Designing an antibody Fv against an archaeal Lrp-family regulator

The target is a DNA-binding transcriptional regulator of the Lrp family, possibly a single domain of it: MSVGFVLINVTPGKERDVFDLLLKEPDIPEIYPLFGEYDLIAKVMVKDFDQLSDIVFNRIRKINGVTDTKTLTGGKF

The starting Fv is: VH: QVQLQESGPGLVKPSQTLSLTCSFSGFSLSESFHAVGWIRQPSGKGLEWLAHIAYNDVKYYNPSLKSRLTISKDTSKNQVSLKITSVTAADTAVYFCAHRDYFRGNLDYWGQGTLVTVSS VL: DIQMTQSTSSLSASVGDRVTITCRASQSIRNKLNWYQQKPGKAVKLLIYYASILQSGVPSRFSGSGSGTDYTLTISSLQQEDFATYFCQQRFSVALTFGQGTKLEIK

Computed backbone of the complex, before any changes:
């Protein structure tokens, strides 16, 4: 299992709606609202990069209200 | 419904520590996605953000003042405190506390402010 | 730090006038720009967030526009209660910064 982090921007006024939808995702154990350049950060548990890419492009970015994303992999905190 | 009120010493001598308290109602920092911040305004000047503290105890400080600032909360009392060490005349200002909306990041409710004068 | 500049510190206007207040950021802030109204003895009031969205309870004569580094607040028909100081503020970075303010005075 690998971890990816996805920074997410949303359409103004849809922040809570997108948050609530992402909270229901089984592959996203953690989702937090942020201050700063991005509105949300999602921790994504994946097998590999192909699964991360699939979740980002086919799940997260498809949500009504998501305007852009930035994916971070292999980072340490 | 959301209300905030600042309290402070009014007058502080140079080199001492300034202590401020924000008392609020209409939300709690035991509830997720709330934060309280401090902003100051020297007489005839603009607004300067100082710090904020979130419901999960994450703290943010103005980088230019960080070494002198300490923010803390007492969730059971609905209070947030700010300390500023080693004050000078440049710290004379009206001090505001404000609620920060976590989902939009806005300072959406403010107190009326409290004046603090640093003078010998 | 992202510097916010309001080039006009004071404006004189009459009731009924259309008033425009400008704000410039030292870098692009992607519309994460708020406008606030300050009157003496009163709590500061959020007017507009995300450059153009009216806060609940704010009269429709207030509007905001702009993108990138250049932003404006417009009052379409000035009312007596609108004489105040107006601040822009960026929330693009974690460290919030404000413009110096523009005081709107009665002519």
């Amino acid at each position: 299992m690998s971890v990816g982090f996805v920074l997410i921007n949303v359409t103004p006024g849809k922040e809570r709606d997108v948050f609530d939808l992402l909270l229901k995702e089984p592959d996203i154990p953690e989702i937090y609202p942020l201050f700063g350049e991005y509105d949300l950060i999602a921790k994504v548990m994946v097998k590999d990069f192909d699964q991360l890419s699939d979740i980002v492009f086919n799940r997260i970015r498809k949500i009504n209200g998501v305007t852009d994303t930035k994916t971070l992999t292999g980072g340490k905190f | 419904q959301v209300q905030l009120q600042e309290s402070g010493p009014g007058l502080v001598k140079p080199s001492q520590t300034l202590s401020l308290t924000c008392s609020f109602s209409g939300f709690s920092l035991s509830e997720s996605f709330h934060a309280v911040g401090w902003i100051r305004q020297p007489s005839g000047k603009g607004l300067e953000w100082l710090a904020h503290i979130a419901y999960n105890d994450v703290k943010y400080y103005n980088p230019s003042l960080k070494s002198r600032l300490t923010i803390s909360k007492d969730t059971s009392k609905n209070q947030v405190s700010l300390k500023i060490t080693s004050v000078t005349a440049a710290d004379t200002a009206v001090y505001f506390c404000a609620h920060r909306d976590y989902f939009r990041g806005n300072l959406d409710y403010w107190g009326q402010g409290t004046l603090v004068t640093v003078s010998s | 730090d992202i510097q916010m500049t309001q080039s006009t510190s004071s404006l004189s206007a009459s009731v009924g006038d259309r008033v425009t207040i400008t704000c410039r950021a030292s870098q692009s802030i992607r519309n994460k720009l708020n406008w606030y109204q300050q009157k003496p003895g009163k709590a500061v009031k959020l007017l507009i967030y995300y450059a153009s969205i009216l806060q609940s309870g704010v009269p429709s004569r207030f509007s905001g526009s702009g993108s990138g580094t250049d932003y404006t607040l417009t009052i379409s028909s000035l009312q007596q209660e609108d004489f105040a100081t107006y601040f822009c503020q960026q929330r693009f970075s974690v460290a919030l910064t404000f413009g110096q303010g523009t005081k709107l005075e009665i002519k």

Binder residues carry H: for the heavy chain or L: for the light chain, and target residues have no prefix. Numbering runs sequentially along each chain. All structures and binding effects here come from computation, not experiment.

The site centers on a target loop running from L34 to Y38, flanked by strand residues Y32, P33, D39 and L40. Nearby lie N9, P12 and the helical residues E15, R16 and F19. The heavy chain starts against F35, P33 and the helix, while the light chain meets P12, G36 and the acidic E37 and D39. Each round is compared with the working design, the best one so far.

Round 1. What does L:R30H do? This CDR-L1 arginine only grazes N9, E37 and D68.

Prediction: The substitution is computed to be unfavorable and is dropped. Histidine rests against E37 and CDR-L3 gains contacts with G36 and F35, but H:A35, H:H52 and H:Y60 lose F35. The light-chain gains may not repay that loss, or the lost positive charge may matter beside E37.

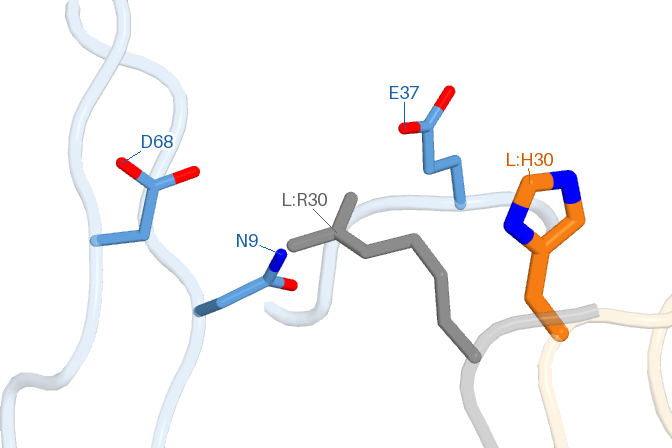
L:R30H is shown with N9, E37 and D68, with the old side chain gray, the new one orange and target residues blue. In every panel, a dashed line is a polar contact in that particular model; the text follows the consensus of the predictions, so the two can differ.

Round 2. How does H:R100F + H:R104H + L:R30Y + L:Y50V fare? In CDR-H3, H:R100 lies against F35 and H:R104 brushes G13 and E15. L:R30 skims E37, and L:Y50 in CDR-L2 covers P12.

Prediction: The set is computed to be about neutral and is not kept. H:F100 and L:V50 retain the old partners, H:H104 hydrogen-bonds to E15, and L:Y30 leans on E37. Contacts around F35 shift as in round 1, so gains and losses may cancel.

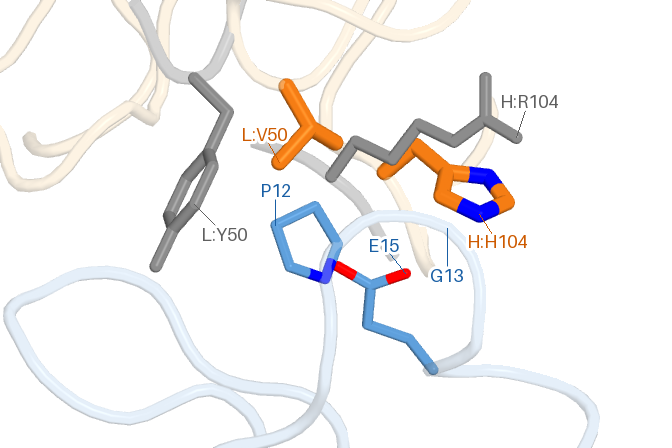
H:R104H and L:Y50V appear with P12, G13 and E15.

Round 3. What follows from H:R100I + H:F103Y + H:G105V + L:V94H? H:R100 contacts F35, which H:G105 and CDR-L3's L:V94 only just reach. H:F103 spans E15, R16, F19 and P33.

Prediction: Computed binding changes little, and the working design stays. The pose shifts, placing H:Y103 against F19, Y32, P33 and L40. H:I100 has no lasting contact, but H:V105 and L:H94 both press on F35 and may compensate.

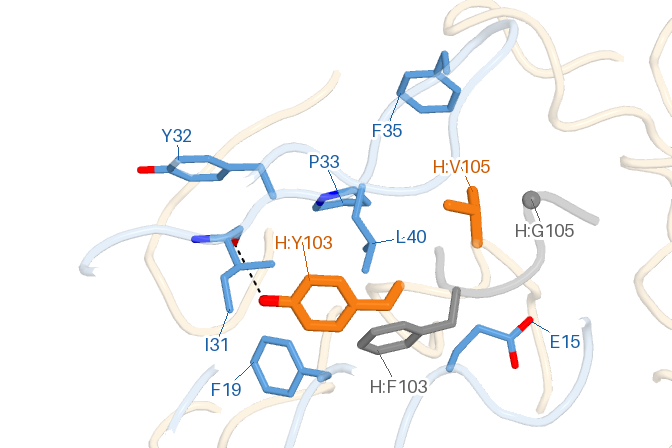
H:F103Y and H:G105V are drawn with target residues including F19, Y32, P33, F35 and L40.

Round 4. What about H:Y102N alone? This CDR-H3 tyrosine lies against both P33 and F35.

Prediction: This is computed to be unfavorable, so tyrosine stays. The variant cannot be placed reliably on the target. A small polar amide probably cannot replace a broad ring against proline and phenylalanine.

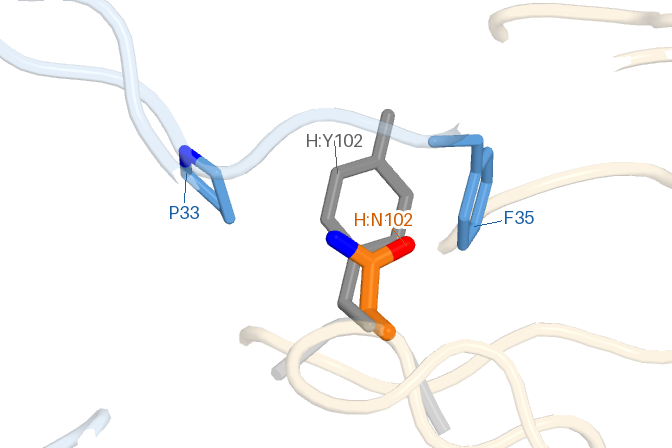
H:Y102N is shown beside P33 and F35.

Round 5. How does H:Y102D + L:S93N compare? It replaces the same tyrosine, along with a CDR-L3 serine that brushes G36.

Prediction: The pair is computed to be unfavorable and is set aside. H:D102 hardly reaches P33, and L:N93 only grazes F35. The light chain gains hydrogen bonds to the target backbone, but H:A35, H:H52 and H:Y60 let go of F35. Losing the ring is the likely cost, in line with round 4.

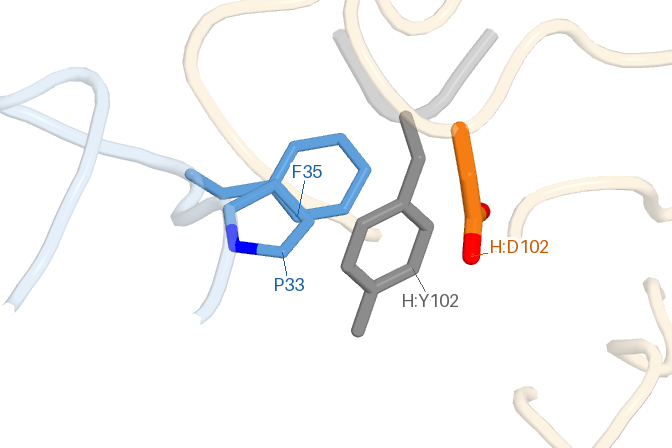
H:Y102D is shown with P33 and F35.

Round 6. What happens with H:F33I + H:Y60W + H:Y102W + L:F92R? H:F33 in CDR-H1 touches F19 and P33, H:Y60 in CDR-H2 touches F35, and H:Y102 bridges P33 and F35. L:F92 rests on E37, and their backbones share a hydrogen bond.

Prediction: The combination is computed to be strongly unfavorable and is discarded. No dependable pose emerges. Reshaping so many aromatic contacts may spoil the fit, but no single substitution can be blamed.

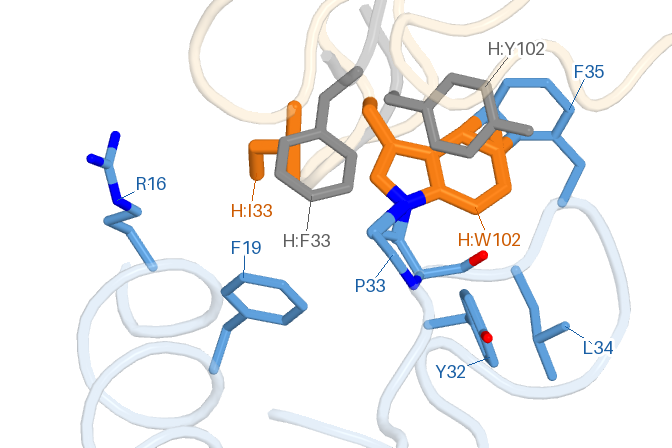
H:Y102W and H:F33I appear with R16, F19, Y32, P33, L34 and F35.

Round 7. What does H:R104G do? The CDR-H3 arginine makes only glancing contact with G13 and E15.

Prediction: Glycine is computed to be favorable and enters the working design. It still skims E15, while nearby H:Y102 adds a contact with L34. Removing a long, little-used side chain, or freeing the backbone, may let the loop seat its tyrosine better.

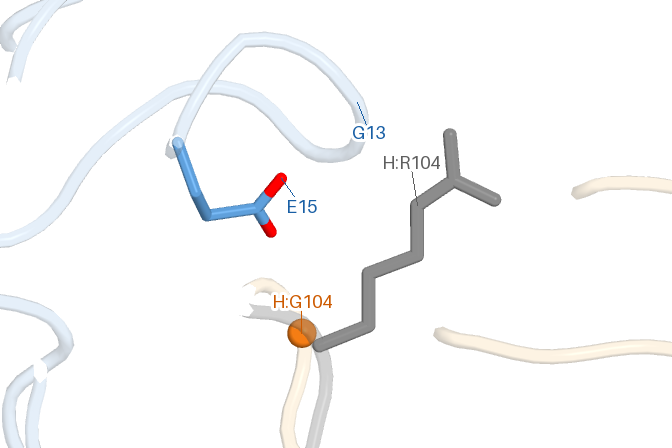
H:R104G is drawn with G13 and E15.

Round 8. How does L:R30Y + L:K32N + L:Y49L + L:Y50N fare? L:R30 now forms a salt bridge with E37. L:K32 forms one with D39 and hydrogen-bonds to the backbone of G36 and E37. L:Y50 covers P12, while framework residue L:Y49 has no regular partner.

Prediction: The computed effect is strongly unfavorable, and nothing is carried forward. The pose is uncertain. A plausible cause is the removal of two positive charges facing the acidic patch, though neither change is isolated here.

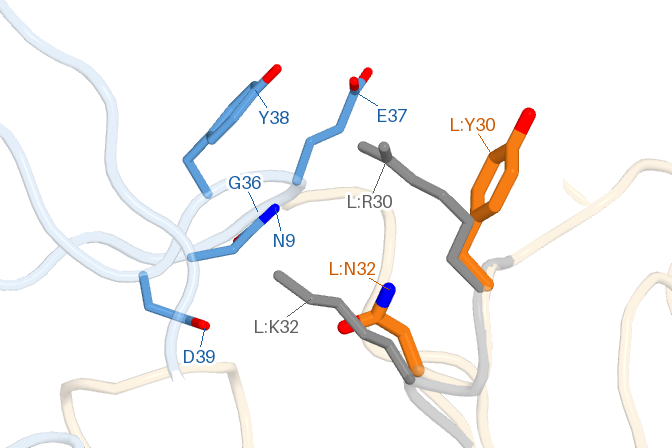
L:K32N and L:R30Y are laid onto the earlier design's pose, with N9, G36, E37, Y38 and D39.

Round 9. What comes of H:F33V + H:A35G + H:F103L + L:R30K? Both phenylalanines lie against F19 and P33, among other partners. H:A35 touches F35, and L:R30 pairs with E37.

Prediction: Together these are computed to be strongly unfavorable and are dropped. There is no trustworthy pose to inspect. All three heavy-chain substitutions shrink nonpolar side chains, which could leave gaps over the target's hydrophobic surface.

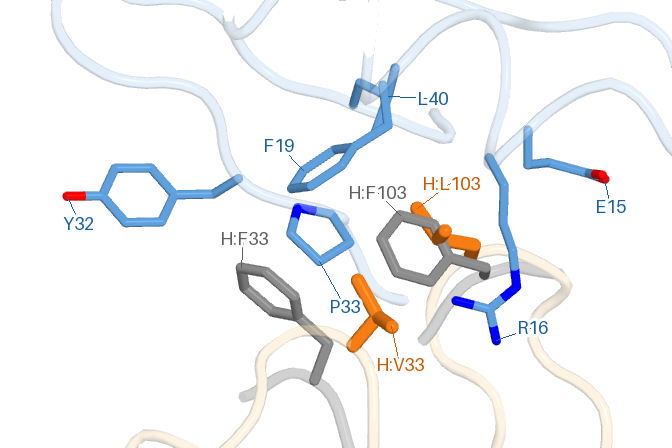
H:F103L and H:F33V are shown with E15, R16, F19, Y32, P33 and L40.

Round 10. What is the effect of H:Y55W? This CDR-H2 tyrosine has no persistent contact with the target.

Prediction: The exchange is computed to be roughly neutral, and tyrosine remains. Tryptophan finds no partner either, so its larger ring seems to go unused.

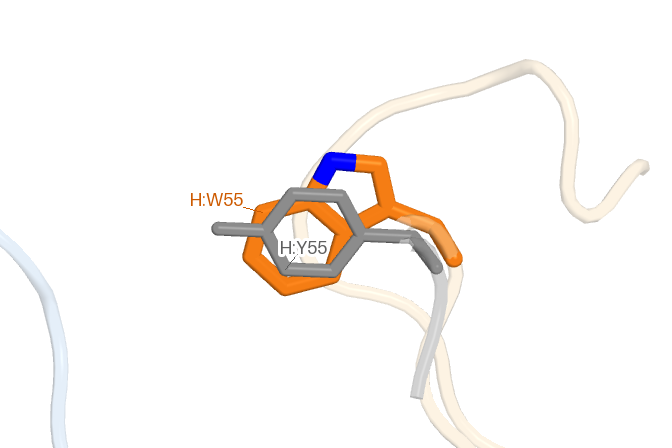
H:Y55W is shown with no target residue near enough to draw.

Round 11. And H:V58E? This valine, also in CDR-H2, does not engage the target.

Prediction: Predicted binding is about unchanged, and the substitution is not adopted. Glutamate also stays out of contact, which may be why its charge is tolerated.

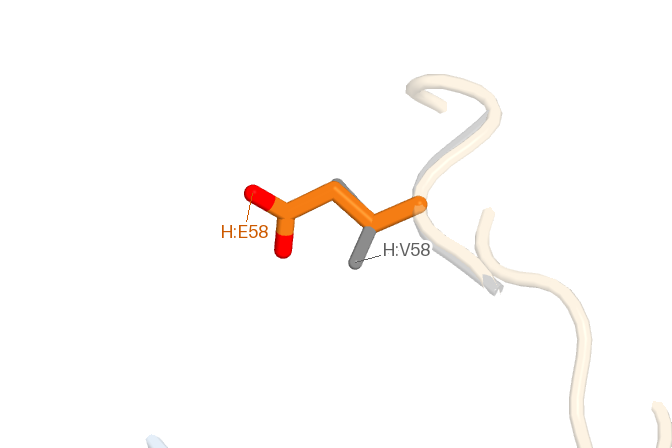
H:V58E appears with no target residue in drawing range.

Round 12. What does H:E31T + H:V58E do? Neither the CDR-H1 glutamate nor the valine holds a contact with the target.

Prediction: The pair is computed to be favorable, and both join the working design. Neither new residue gains a partner, so contacts do not explain the result. Since H:V58E alone is neutral, the benefit seems to need H:E31T, by itself or in combination.

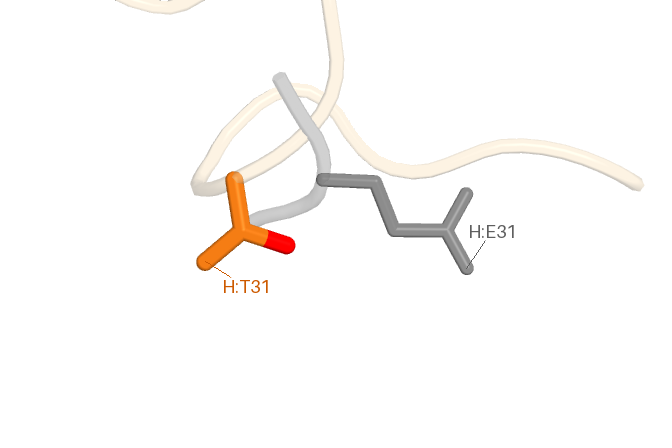
H:E31T is drawn without target residues, none being close enough.

Round 13. How does H:F33Y compare? The phenylalanine sits against F19 and P33.

Prediction: It is computed to make little difference and is not retained. Tyrosine keeps the same partners, suggesting that the ring does the work and the hydroxyl adds little.

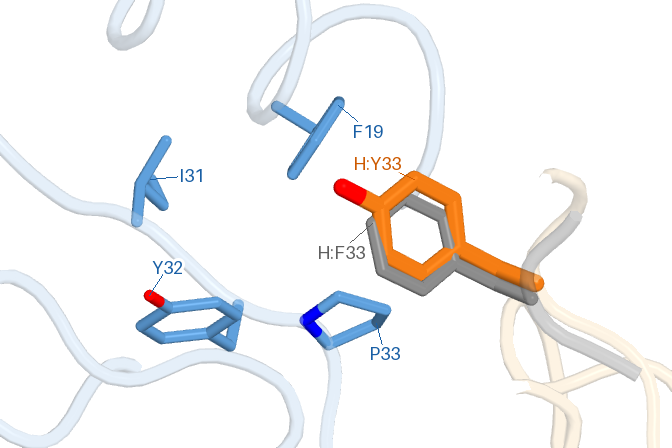
H:F33Y is shown with F19, I31, Y32 and P33.

Round 14. What happens with H:R100S? The arginine lies against F35.

Prediction: Serine is computed to be strongly unfavorable, so arginine stays. H:S100 loses touch with the target and the pose shifts. H:A35 leaves F35, and H:Y102 trades L34 and F35 for E15 and the backbone of D39. Bulk around F35 probably matters more than charge: phenylalanine keeps the contact in round 2, and isoleucine is tolerated in round 3, where other new side chains cover F35.

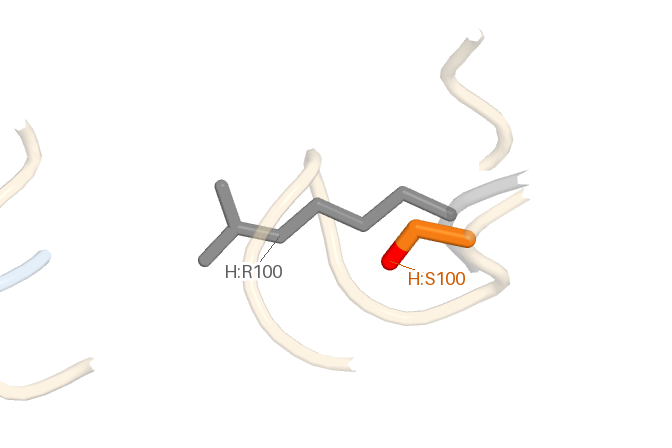
H:R100S is shown with the old binder laid onto the new pose and no target residue close enough to draw.

Round 15. What follows from H:F33Y + H:H34V + H:V36I + L:I53L? H:F33 contacts F19 and P33, while its CDR-H1 neighbors H:H34 and H:V36 have no stable target partners. L:I53 in CDR-L2 rests on P12.

Prediction: This set is computed to be favorable, and all four substitutions are carried forward. H:Y33 and L:L53 keep the old contacts, and H:V34 and H:I36 add none. The contacts offer no explanation, though subtler loop packing is possible.

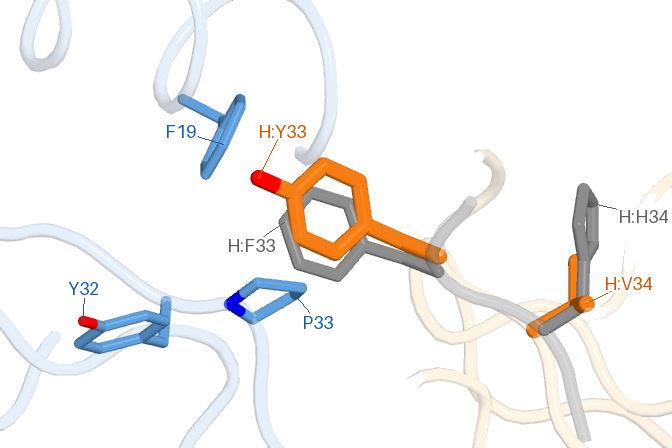
H:F33Y and H:H34V appear with F19, Y32 and P33.

Round 16. What does the reversal H:I36V do? The isoleucine makes no sustained contact with the target.

Prediction: The computed effect is about neutral, and the working design keeps isoleucine. Valine does not engage the target either. Together with round 13, this suggests that the gain in round 15 comes from H:H34V, L:I53L or a joint effect.

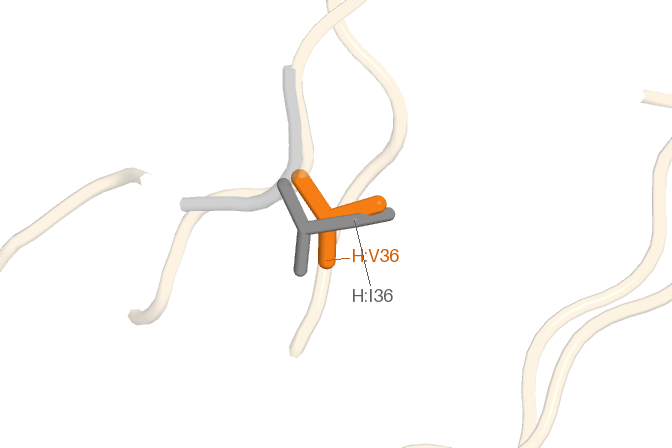
H:I36V is shown with no target residue near enough to include.

Round 17. How does H:A35R + H:Y102L + L:R30K + L:S93I fare? H:A35 touches F35, and H:Y102 spans P33, L34 and F35. L:R30 pairs with E37, and L:S93 grazes G36.

Prediction: These are computed to be strongly unfavorable and are left out. The variant has no reliable placement. Arginine may crowd the space beside F35 while leucine gives up the tyrosine's flat surface, but the effects cannot be separated.

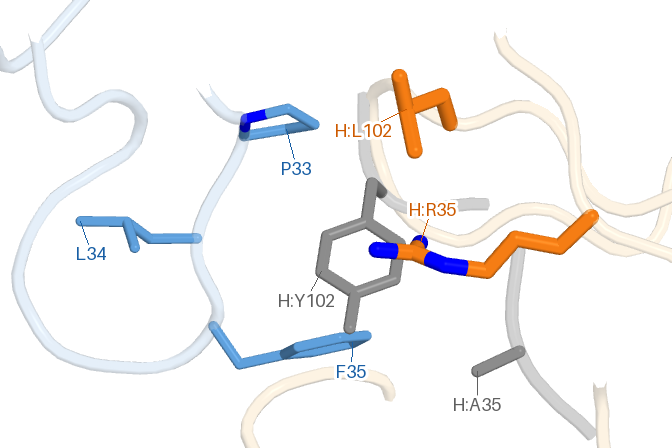
H:Y102L and H:A35R are drawn with P33, L34 and F35.

The best design overall comes from round 15 and carries H:E31T + H:F33Y + H:H34V + H:V36I + H:V58E + H:R104G + L:I53L. It is computed to be far more favorable than the start, and its interface is predicted with confidence.

Its sequence is: VH: QVQLQESGPGLVKPSQTLSLTCSFSGFSLSTSYVAIGWIRQPSGKGLEWLAHIAYNDEKYYNPSLKSRLTISKDTSKNQVSLKITSVTAADTAVYFCAHRDYFGGNLDYWGQGTLVTVSS VL: DIQMTQSTSSLSASVGDRVTITCRASQSIRNKLNWYQQKPGKAVKLLIYYASLLQSGVPSRFSGSGSGTDYTLTISSLQQEDFATYFCQQRFSVALTFGQGTKLEIK

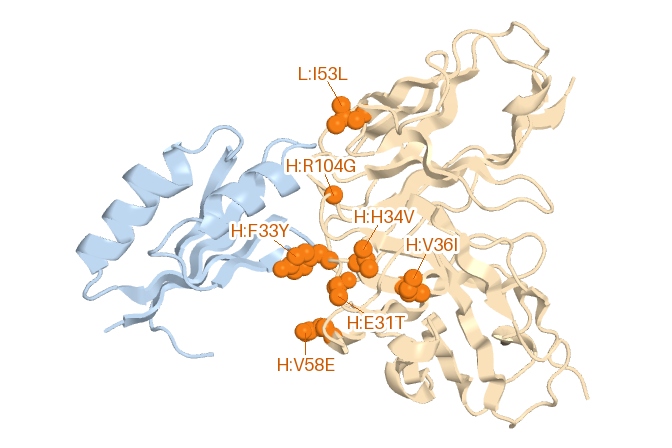
The whole final complex is shown with the target pale blue, the binder pale orange and side chains that differ from the start as orange spheres.

Against this target, the predictions favor aromatic cover for the hydrophobic surface: tyrosine at H:102 over P33, L34 and F35, and phenylalanine or tyrosine at H:33 and H:103 over F19 and P33. They also favor keeping F35 enclosed, here by the long H:R100 and the small H:A35. On the light chain, the favored design meets E37 and D39 with positive L:R30, L:K32 and L:R91, holds the backbone of E37 through L:F92, and covers P12 with L:Y50 and L:L53. Support for most of these light-chain roles comes from modelled contacts and grouped substitutions.

The predicted gains come from changes around this core that leave it intact: glycine at H:104, threonine at H:31 alongside H:E58, and the combined CDR-H1 and CDR-L2 substitutions. The predictions argue against small polar residues at H:100 or H:102, against shrinking several nonpolar contacts at once, and against stripping positive charge from CDR-L1.